A helix-borne threonine, ringed by side chains from the antibody's CDR-H2, marks this site on a Cro/CI family transcriptional regulator from Betaproteobacteria. The binder is an antibody Fv, numbered sequentially along each chain. All structures and binding changes here come from computational prediction, not measurement.

Target: MVRSHLVELMRRHYLKATELARLANVNRSTVAALTRDRATRVDLSALERICTVLGCGLGDLLEIVPDEPRQNDNPPTARAT

Starting design: VH: EVQLQQSGAELVRPGALVKLSCKASGFTLKYHPMHWVKQRPEQGLEWIGWIYAGLNIEIYDPRFRGKASITADTSSNTAYLQLSSLTSEDAAVYYCATNTSSTSRSLSYWGQGTTLTVSA VL: DIQMTQSPSSLFASLGGKVTITCKASQDFGKKIAWFQHKPGKGPRLLIHYASKLQPGIPSRFSGSGSGRDYSFSISNLEPEDIATYYCLQHGYRGTFGGGTKLEIK

Co-folded model of the target and the binder:
């Protein structure tokens, strides 16, 4: 999966999502989707603008990580059924 | 060879407007941030802001909002600092600075400075 | 608010000695800290970037260290050419200089 580090980067710079969107001239929804790790598509221009504002590389913003299963394989309340 | 050549000294009246220039050579300004820094002997160095001309991104220190305007002309490879409503507090040496490394915003190249004097 | 607290504001030292200057950041900027030398009549000179990485051409008697919010800069084997004012800079999306440290040699 692709994981976004945008929340951590914004925290380091005292940047709120709305301010980052304004500075980079990108849609607030694009920034919000990246902060939630739910983006499946992102405009390459938006990525360039965000990284330019933050002073980071694309690899600092996005990382390929192993897929982790949900924690429902062995629920604490094992199925009584 | 990276060089930043700044415009000459300015003597201006209070309330006036001035536009300082910084011509880059040895790299393409369009693809690199250009920073401006104010230096007063008693106040030290103050970061004003930067421009990334290729994306039309401008970032300012809040203390310079309404005072400073940073622009660039990519065809002439020149950045500009405009200062408005000048007062004695604006009398300083102004530097442009940049880093041509893709991985750093530390300021490795500096112009020679432009002295701005504001007559009382 | 982003702040850089640099100390001391001035130093007196002897030739051949060692001095240390500190900067404390208001936030952890991930080692995006640089150190500059500034002499009258000249533009500032970058000495150290990324907290501890020496710029090419800068003598190894200059050094930097630190992490998180706390950073130090040192000059060993002081020479007369080291008389200057020294500044830290944090460089995130905005830059913030420390207040500076004037080094004098008696």
């Amino acid at each position: 999966m692709v994981r976004s580090h945008l929340v951590e980067l914004m925290r380091r710079h005292y940047l709120k999502a709305t301010e980052l969107a304004r500075l980079a001239n990108v849609n607030r929804s694009t920034v919000a989707a990246l902060t939630r790790d739910r983006a499946t598509r992102v405009d390459l221009s938006a990525l360039e603008r965000i990284c330019t504002v933050l002073g980071c590389g694309l690899g600092d913003l996005l990382e390929i990580v192993p897929d982790e299963p949900r924690q429902n394989d062995n629920p604490p309340t094992a199925r009584a059924t | 060879e990276v060089q930043l050549q700044q415009s000459g000294a300015e003597l201006v009246r209070p309330g006036a407007l001035v536009k300082l220039s910084c011509k880059a050579s040895g790299f393409t300004l369009k693809y690199h941030p250009m920073h401006w820094v104010k230096q007063r002997p008693e106040q030290g160095l103050e970061w004003i802001g930067w421009i990334y001309a290729g994306l039309n991104i401008e970032i300012y220190d809040p203390r310079f909002r309404g005072k400073a305007s940073i622009t660039a002309d990519t065809s002439s490879n020149t950045a500009y600092l405009q200062l408005s409503s000048l007062t004695s507090e604006d009398a300083a040496v102004y530097y442009c600075a940049t880093n041509t490394s893709s991985t750093s915003r530390s300021l490795s190249y500096w112009g020679q400075g432009t002295t701005l004097t504001v007559s009382a | 608010d982003i702040q850089m607290t640099q100390s001391p504001s001035s130093l007196f030292a002897s030739l051949g000695g060692k001095v240390t200057i500190t900067c404390k950041a208001s936030q952890d900027f991930g080692k995006k800290i640089a150190w500059f030398q500034h002499k009258p009549g000249k533009g500032p000179r970058l000495l150290i970037h990324y907290a501890s990485k020496l710029q090419p051409g800068i003598p190894s008697r200059f050094s930097g260290s630190g992490s998180g919010r706390d950073y130090s800069f040192s000059i060993s084997n002081l020479e007369p050419e080291d008389i200057a004012t020294y500044y830290c800079l944090q460089h995130g999306y905005r830059g913030t200089f420390g207040g500076g440290t004037k080094l004098e040699i008696k």

At the start, heavy Trp50, Tyr52, Leu55 and Ile57 surround that threonine, target Thr52, while heavy Arg105 hydrogen-bonds to its backbone. Light Tyr93 lies against target His13, Leu15, Leu23 and Val53, and light Gln27 reaches target Tyr14. Residues labelled heavy or light belong to the binder.

## Heavy T103R

The heavy T103R variant is predicted to keep roughly the affinity of the working design. In CDR-H3, threonine has no lasting target contact, while arginine reaches target Cys56. Heavy Arg65 also approaches target Arg22, a like charge. With no net benefit, threonine stays.

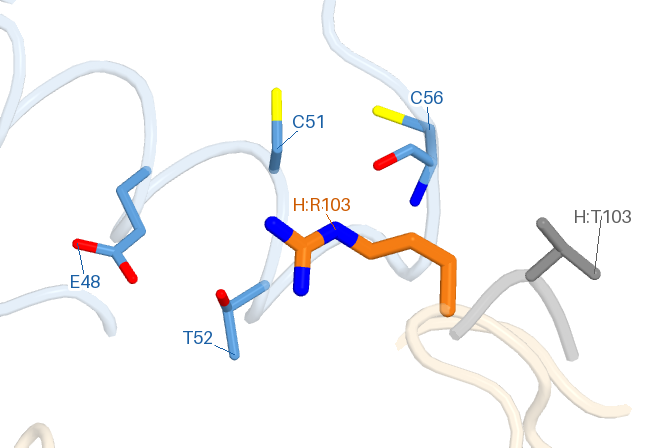
Heavy T103R near target Thr52 and Cys56, old binder overlaid on the new pose, with the old side chain gray, the new orange and target residues blue. In every panel, a dashed line is a polar contact in that particular model; a bond that most other predictions lack is treated as absent in the text.

## Light K32Y

Predicted binding verdict for light K32Y: worsened. This CDR-L1 lysine hydrogen-bonds to the backbone of target Leu54 and Gly55. Tyrosine bonds to target Asp60 instead, and heavy Arg105 loses its bond to target Thr52. The bulky ring may disturb the fit, and lysine is kept.

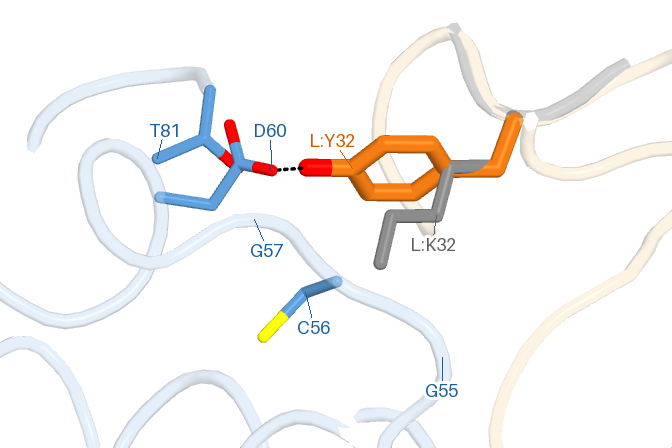
Light K32Y near target Gly55 and Asp60, old binder overlaid on the new pose.

## Light D28G

By the model's reckoning, light D28G binds about as well as the working design. The CDR-L1 aspartate only grazes target Arg12. Glycine's backbone hydrogen-bonds to target Tyr14, but light Gln27 loses its bond to that residue. The exchange appears even, and aspartate stays.

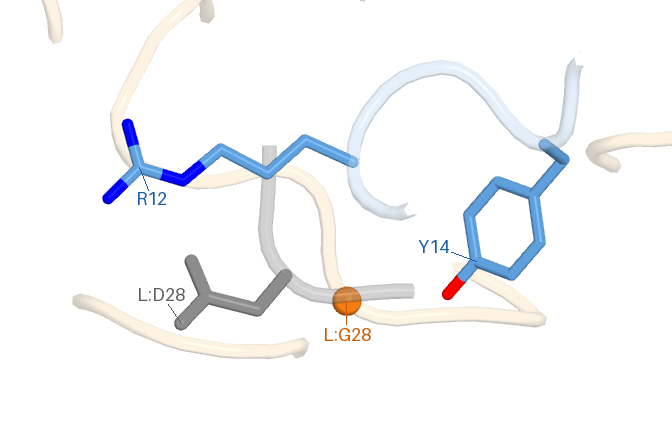
Light D28G with target Arg12 and Tyr14.

## Light K32G

Against the working design, light K32G is predicted to leave binding essentially unchanged. Glycine gives up the bonds to target Leu54 and Gly55, and heavy Ile57 slips off target Arg49. Lysine stays, but its bonds look dispensable, so tyrosine's penalty more likely comes from bulk.

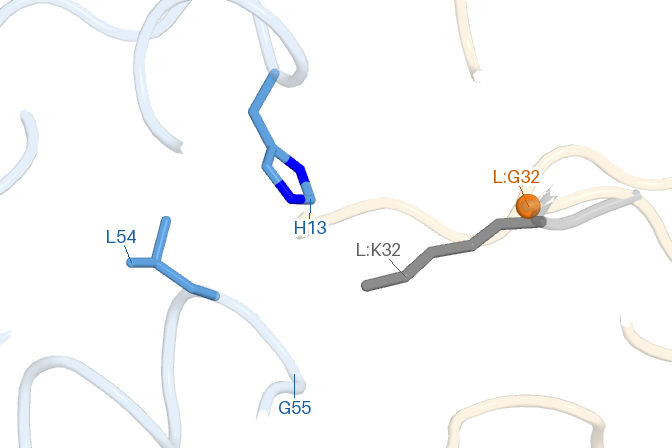
Light K32G with target His13, Leu54 and Gly55.

## Light Y93D

The light Y93D variant is expected to lose affinity and is set aside. The CDR-L3 tyrosine covers target His13, Leu15, Leu23 and Val53, whereas aspartate keeps only His13. A charged group probably pays to shed water beside this largely nonpolar patch.

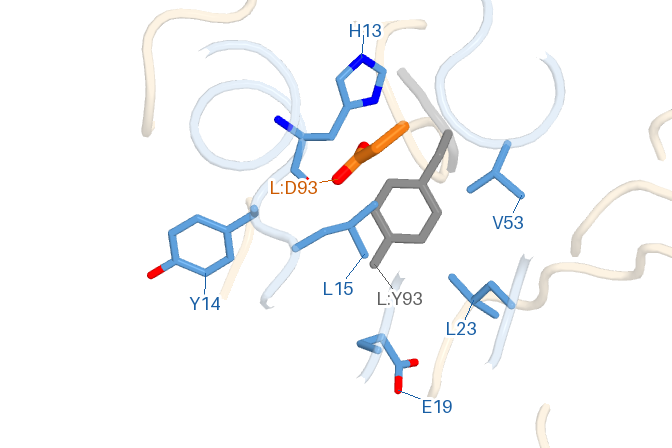
Light Y93D with target His13, Leu15, Leu23 and Val53.

## Light G30S

For light G30S, the computed binding verdict is steady. The CDR-L1 glycine just brushes target Arg12, while serine hydrogen-bonds to it, and heavy Arg65 gains a salt bridge with target Glu19. Water may compete with both interactions, and the mutation is not adopted.

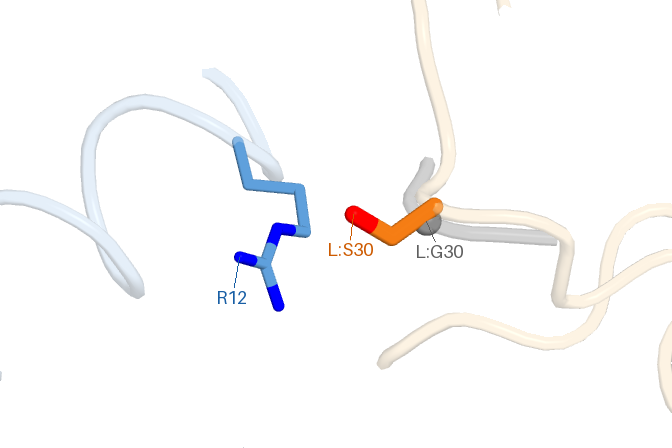
Light G30S with target Arg12.

## Light G92L

The model rates light G92L a stronger binder than the working design. In CDR-L3, glycine scarcely meets target His13, while leucine packs against both His13 and Tyr14, plausibly filling a gap with nonpolar surface.

The surroundings shift too. The light Asp28 backbone takes over from light Gln27 in bonding to target Tyr14, light Lys32 loses its bonds to the target backbone, and heavy Arg65 nears target Arg22. This variant becomes the working design.

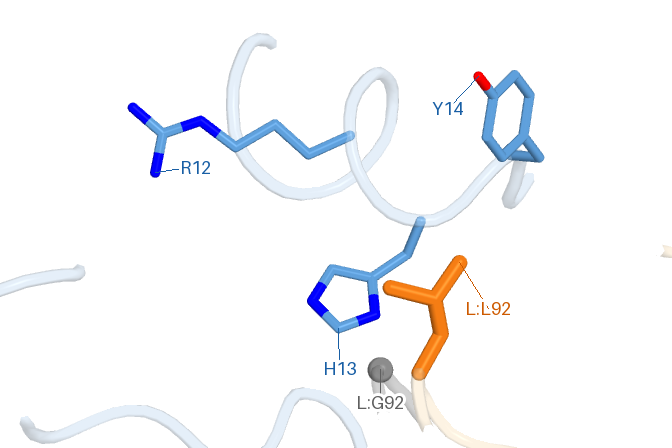
Light G92L with target Arg12, His13 and Tyr14.

## Heavy P33Y

Against the working design, now carrying light Leu92, heavy P33Y is predicted to improve binding. The CDR-H1 proline makes no consistent contact. Tyrosine rests on target Thr52 and hydrogen-bonds to its backbone, a pairing of ring and hydroxyl that likely explains the gain. Heavy Trp50 comes off that threonine, while heavy Arg105 adds a bond to the target Val53 backbone. The mutation joins the working design.

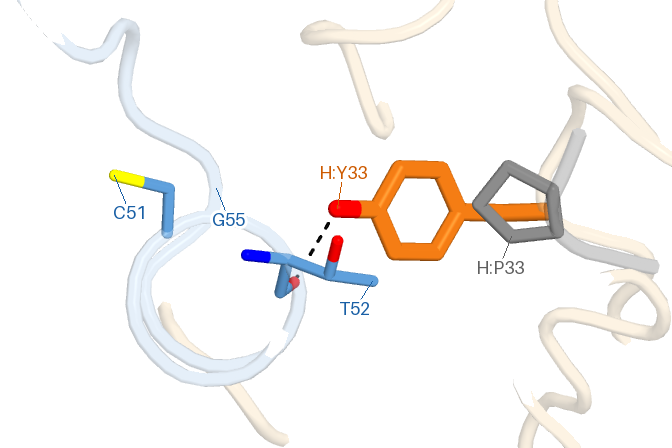
Heavy P33Y with target Cys51, Thr52 and Gly55.

## Light Y93S

The light Y93S variant is predicted to lose affinity. Tyrosine's packing against target His13, Leu15 and Leu23 gives way to a hydrogen bond from the serine backbone to His13. Light Leu92 picks up target Arg12, but heavy Arg105 loses its bond to target Thr52. Like aspartate, serine seems too polar for the patch, so tyrosine stays.

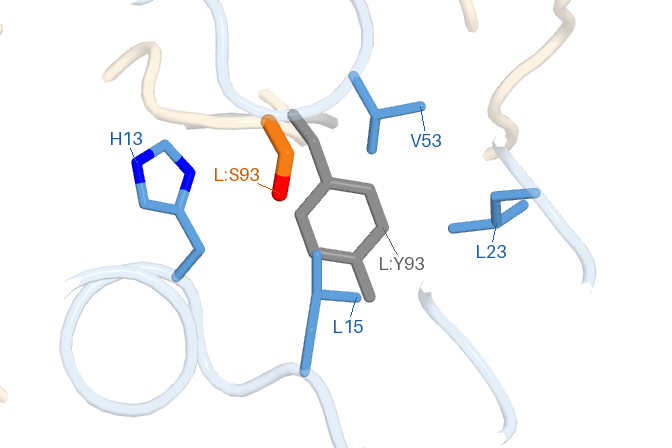
Light Y93S with target His13, Leu15, Leu23 and Val53.

## Light Y93V

Modelled binding verdict for light Y93V: steady. Valine keeps target His13 but lets go of Leu15 and Leu23, and light Arg94 moves near the like-charged target Arg22. Aspartate also keeps only His13, so contacts alone do not explain the difference. Nonpolar character may matter more than reach. Tyrosine is retained.

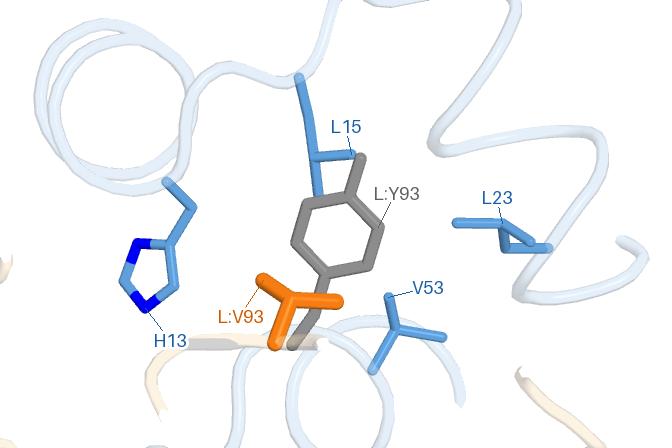
Light Y93V with target His13, Leu15, Leu23 and Val53.

## Heavy L55Y

By the model's reckoning, heavy L55Y is a weaker binder than the working design. The CDR-H2 leucine nestles against target Glu48, Arg49 and Thr52, with its backbone bonded to Arg49. Tyrosine still touches Glu48 and Arg49 and hydrogen-bonds to Glu48, but loses Thr52 and the backbone bond. The ring apparently fits this helix face less well, and leucine stays.

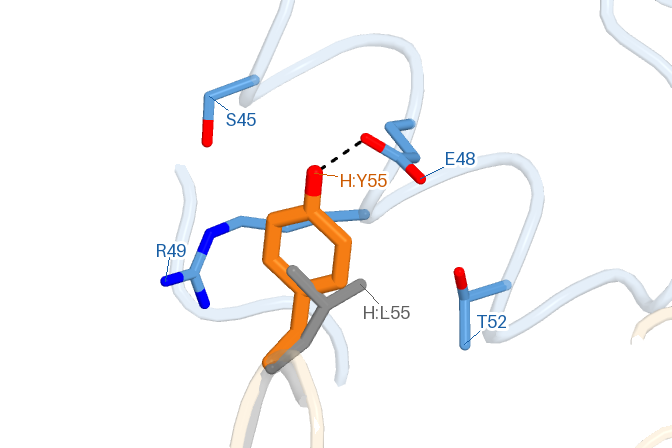
Heavy L55Y with target Glu48, Arg49 and Thr52.

## Heavy T103N

Heavy T103N is predicted to leave binding about where it is. Threonine now skims target Gly55 and Cys56, and asparagine sits more closely against both. As with arginine, extra contact with this loop seems to add little, and the working design stands.

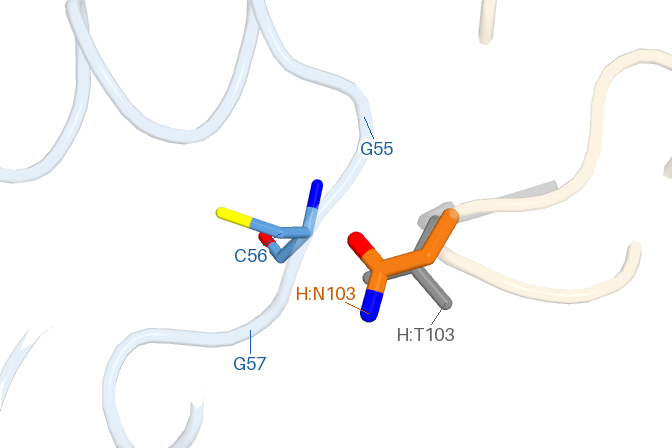
Heavy T103N with target Gly55 and Cys56.

## Heavy L55F

The heavy L55F variant is expected to lose affinity and is dropped. Phenylalanine touches target Glu48 and Arg49 but, like tyrosine, forfeits the Thr52 contact and the backbone bond to Arg49. The shared loss points to the ring's shape rather than tyrosine's hydroxyl.

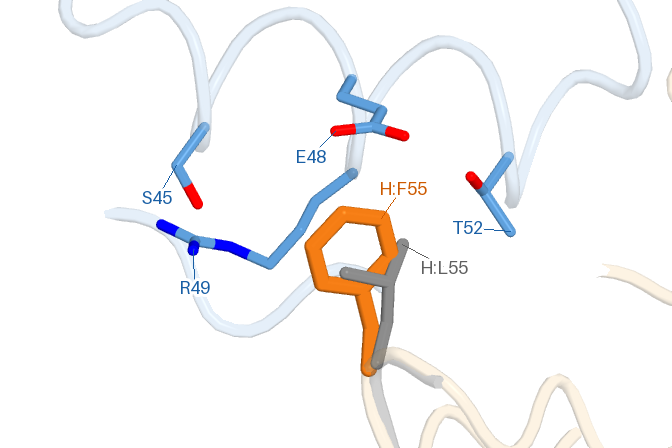
Heavy L55F with target Glu48, Arg49 and Thr52.

## Heavy I57R

Predicted binding verdict for heavy I57R: greatly worsened. The CDR-H2 isoleucine lies against target Arg49, Thr52 and Val53. The variant cannot be placed reliably, so its contacts are unknown. A long, positive side chain could both crowd this spot and repel target Arg49. Isoleucine stays.

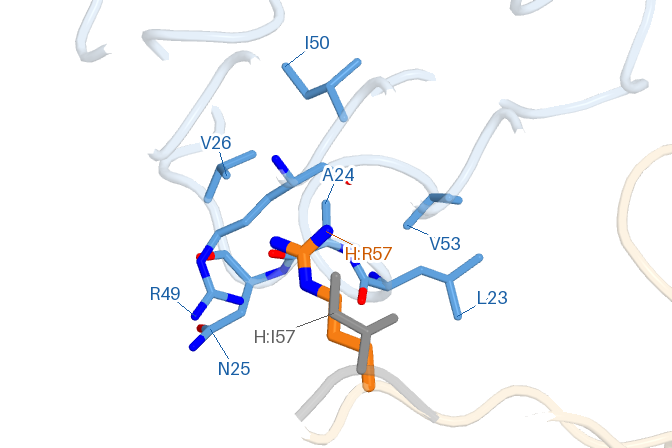
Heavy I57R laid onto the earlier design's pose, near target Leu23, Arg49 and Val53.

## Light R94S

The model makes light R94S a far weaker binder than the working design. Neither arginine nor serine holds a stable target contact at this CDR-L3 position, so direct contacts do not explain the drop. However, light Ile2 loses target Tyr14 and light Tyr93 loses target Leu23. Arginine may support the loop's shape, and it is kept.

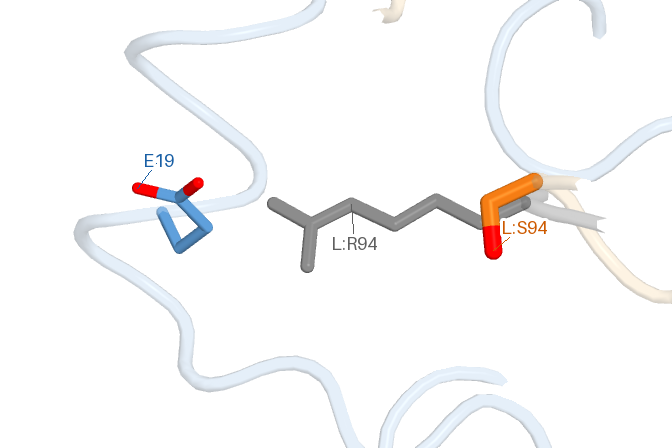
Light R94S with target Glu19.

## Light Y93W

Against the working design, light Y93W is predicted to give much the same binding. Tryptophan covers target His13, Leu15 and Leu23 as tyrosine does, and adds a hydrogen bond to the His13 backbone. It fits the apparent preference for a hydrophobic side chain but offers no advantage, so tyrosine remains.

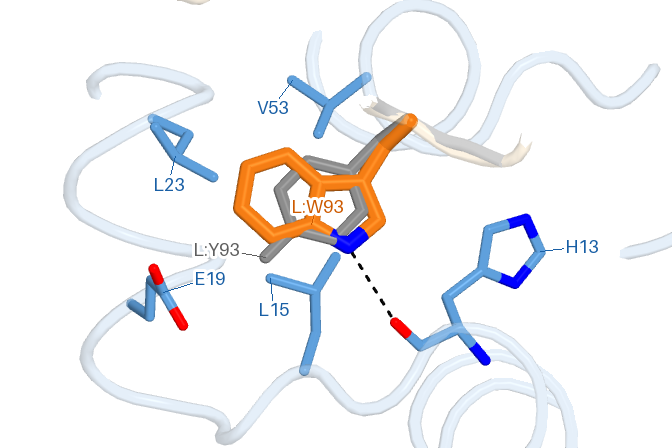
Light Y93W with target His13, Leu15, Leu23 and Val53.

## What the predictions favor

The best design carries light G92L and heavy P33Y. It is predicted to bind far better than the start, with a confidently modelled interface.

Final design: VH: EVQLQQSGAELVRPGALVKLSCKASGFTLKYHYMHWVKQRPEQGLEWIGWIYAGLNIEIYDPRFRGKASITADTSSNTAYLQLSSLTSEDAAVYYCATNTSSTSRSLSYWGQGTTLTVSA VL: DIQMTQSPSSLFASLGGKVTITCKASQDFGKKIAWFQHKPGKGPRLLIHYASKLQPGIPSRFSGSGSGRDYSFSISNLEPEDIATYYCLQHLYRGTFGGGTKLEIK

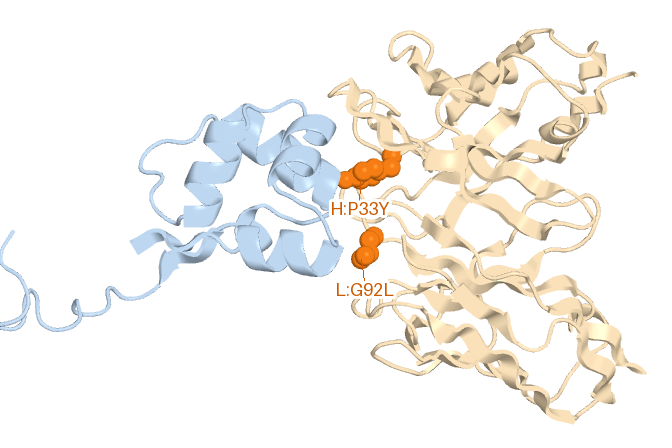
The final complex, target pale blue and binder pale orange, with the light G92L and heavy P33Y side chains as orange spheres.

The predictions favor close packing on two patches. On the helix bearing target Arg49, Thr52 and Val53, they favor tyrosine at heavy 33, leucine at heavy 55 and isoleucine at heavy 57. Heavy Trp50, Tyr52 and Arg105 also engage this helix, though none was varied. Around target His13, Tyr14, Leu15 and Leu23, they favor leucine at light 92 and a hydrophobic side chain at light 93, where tyrosine, tryptophan and valine all serve. Light Arg94 is worth keeping despite its lack of steady contact.

The substitutions tried at heavy 103 and light 28 and 30 make little predicted difference, and an added hydrogen bond alone is a poor guide. The predictions argue against aromatic rings at heavy 55, arginine at heavy 57, tyrosine at light 32, small polar or acidic residues at light 93, and serine at light 94.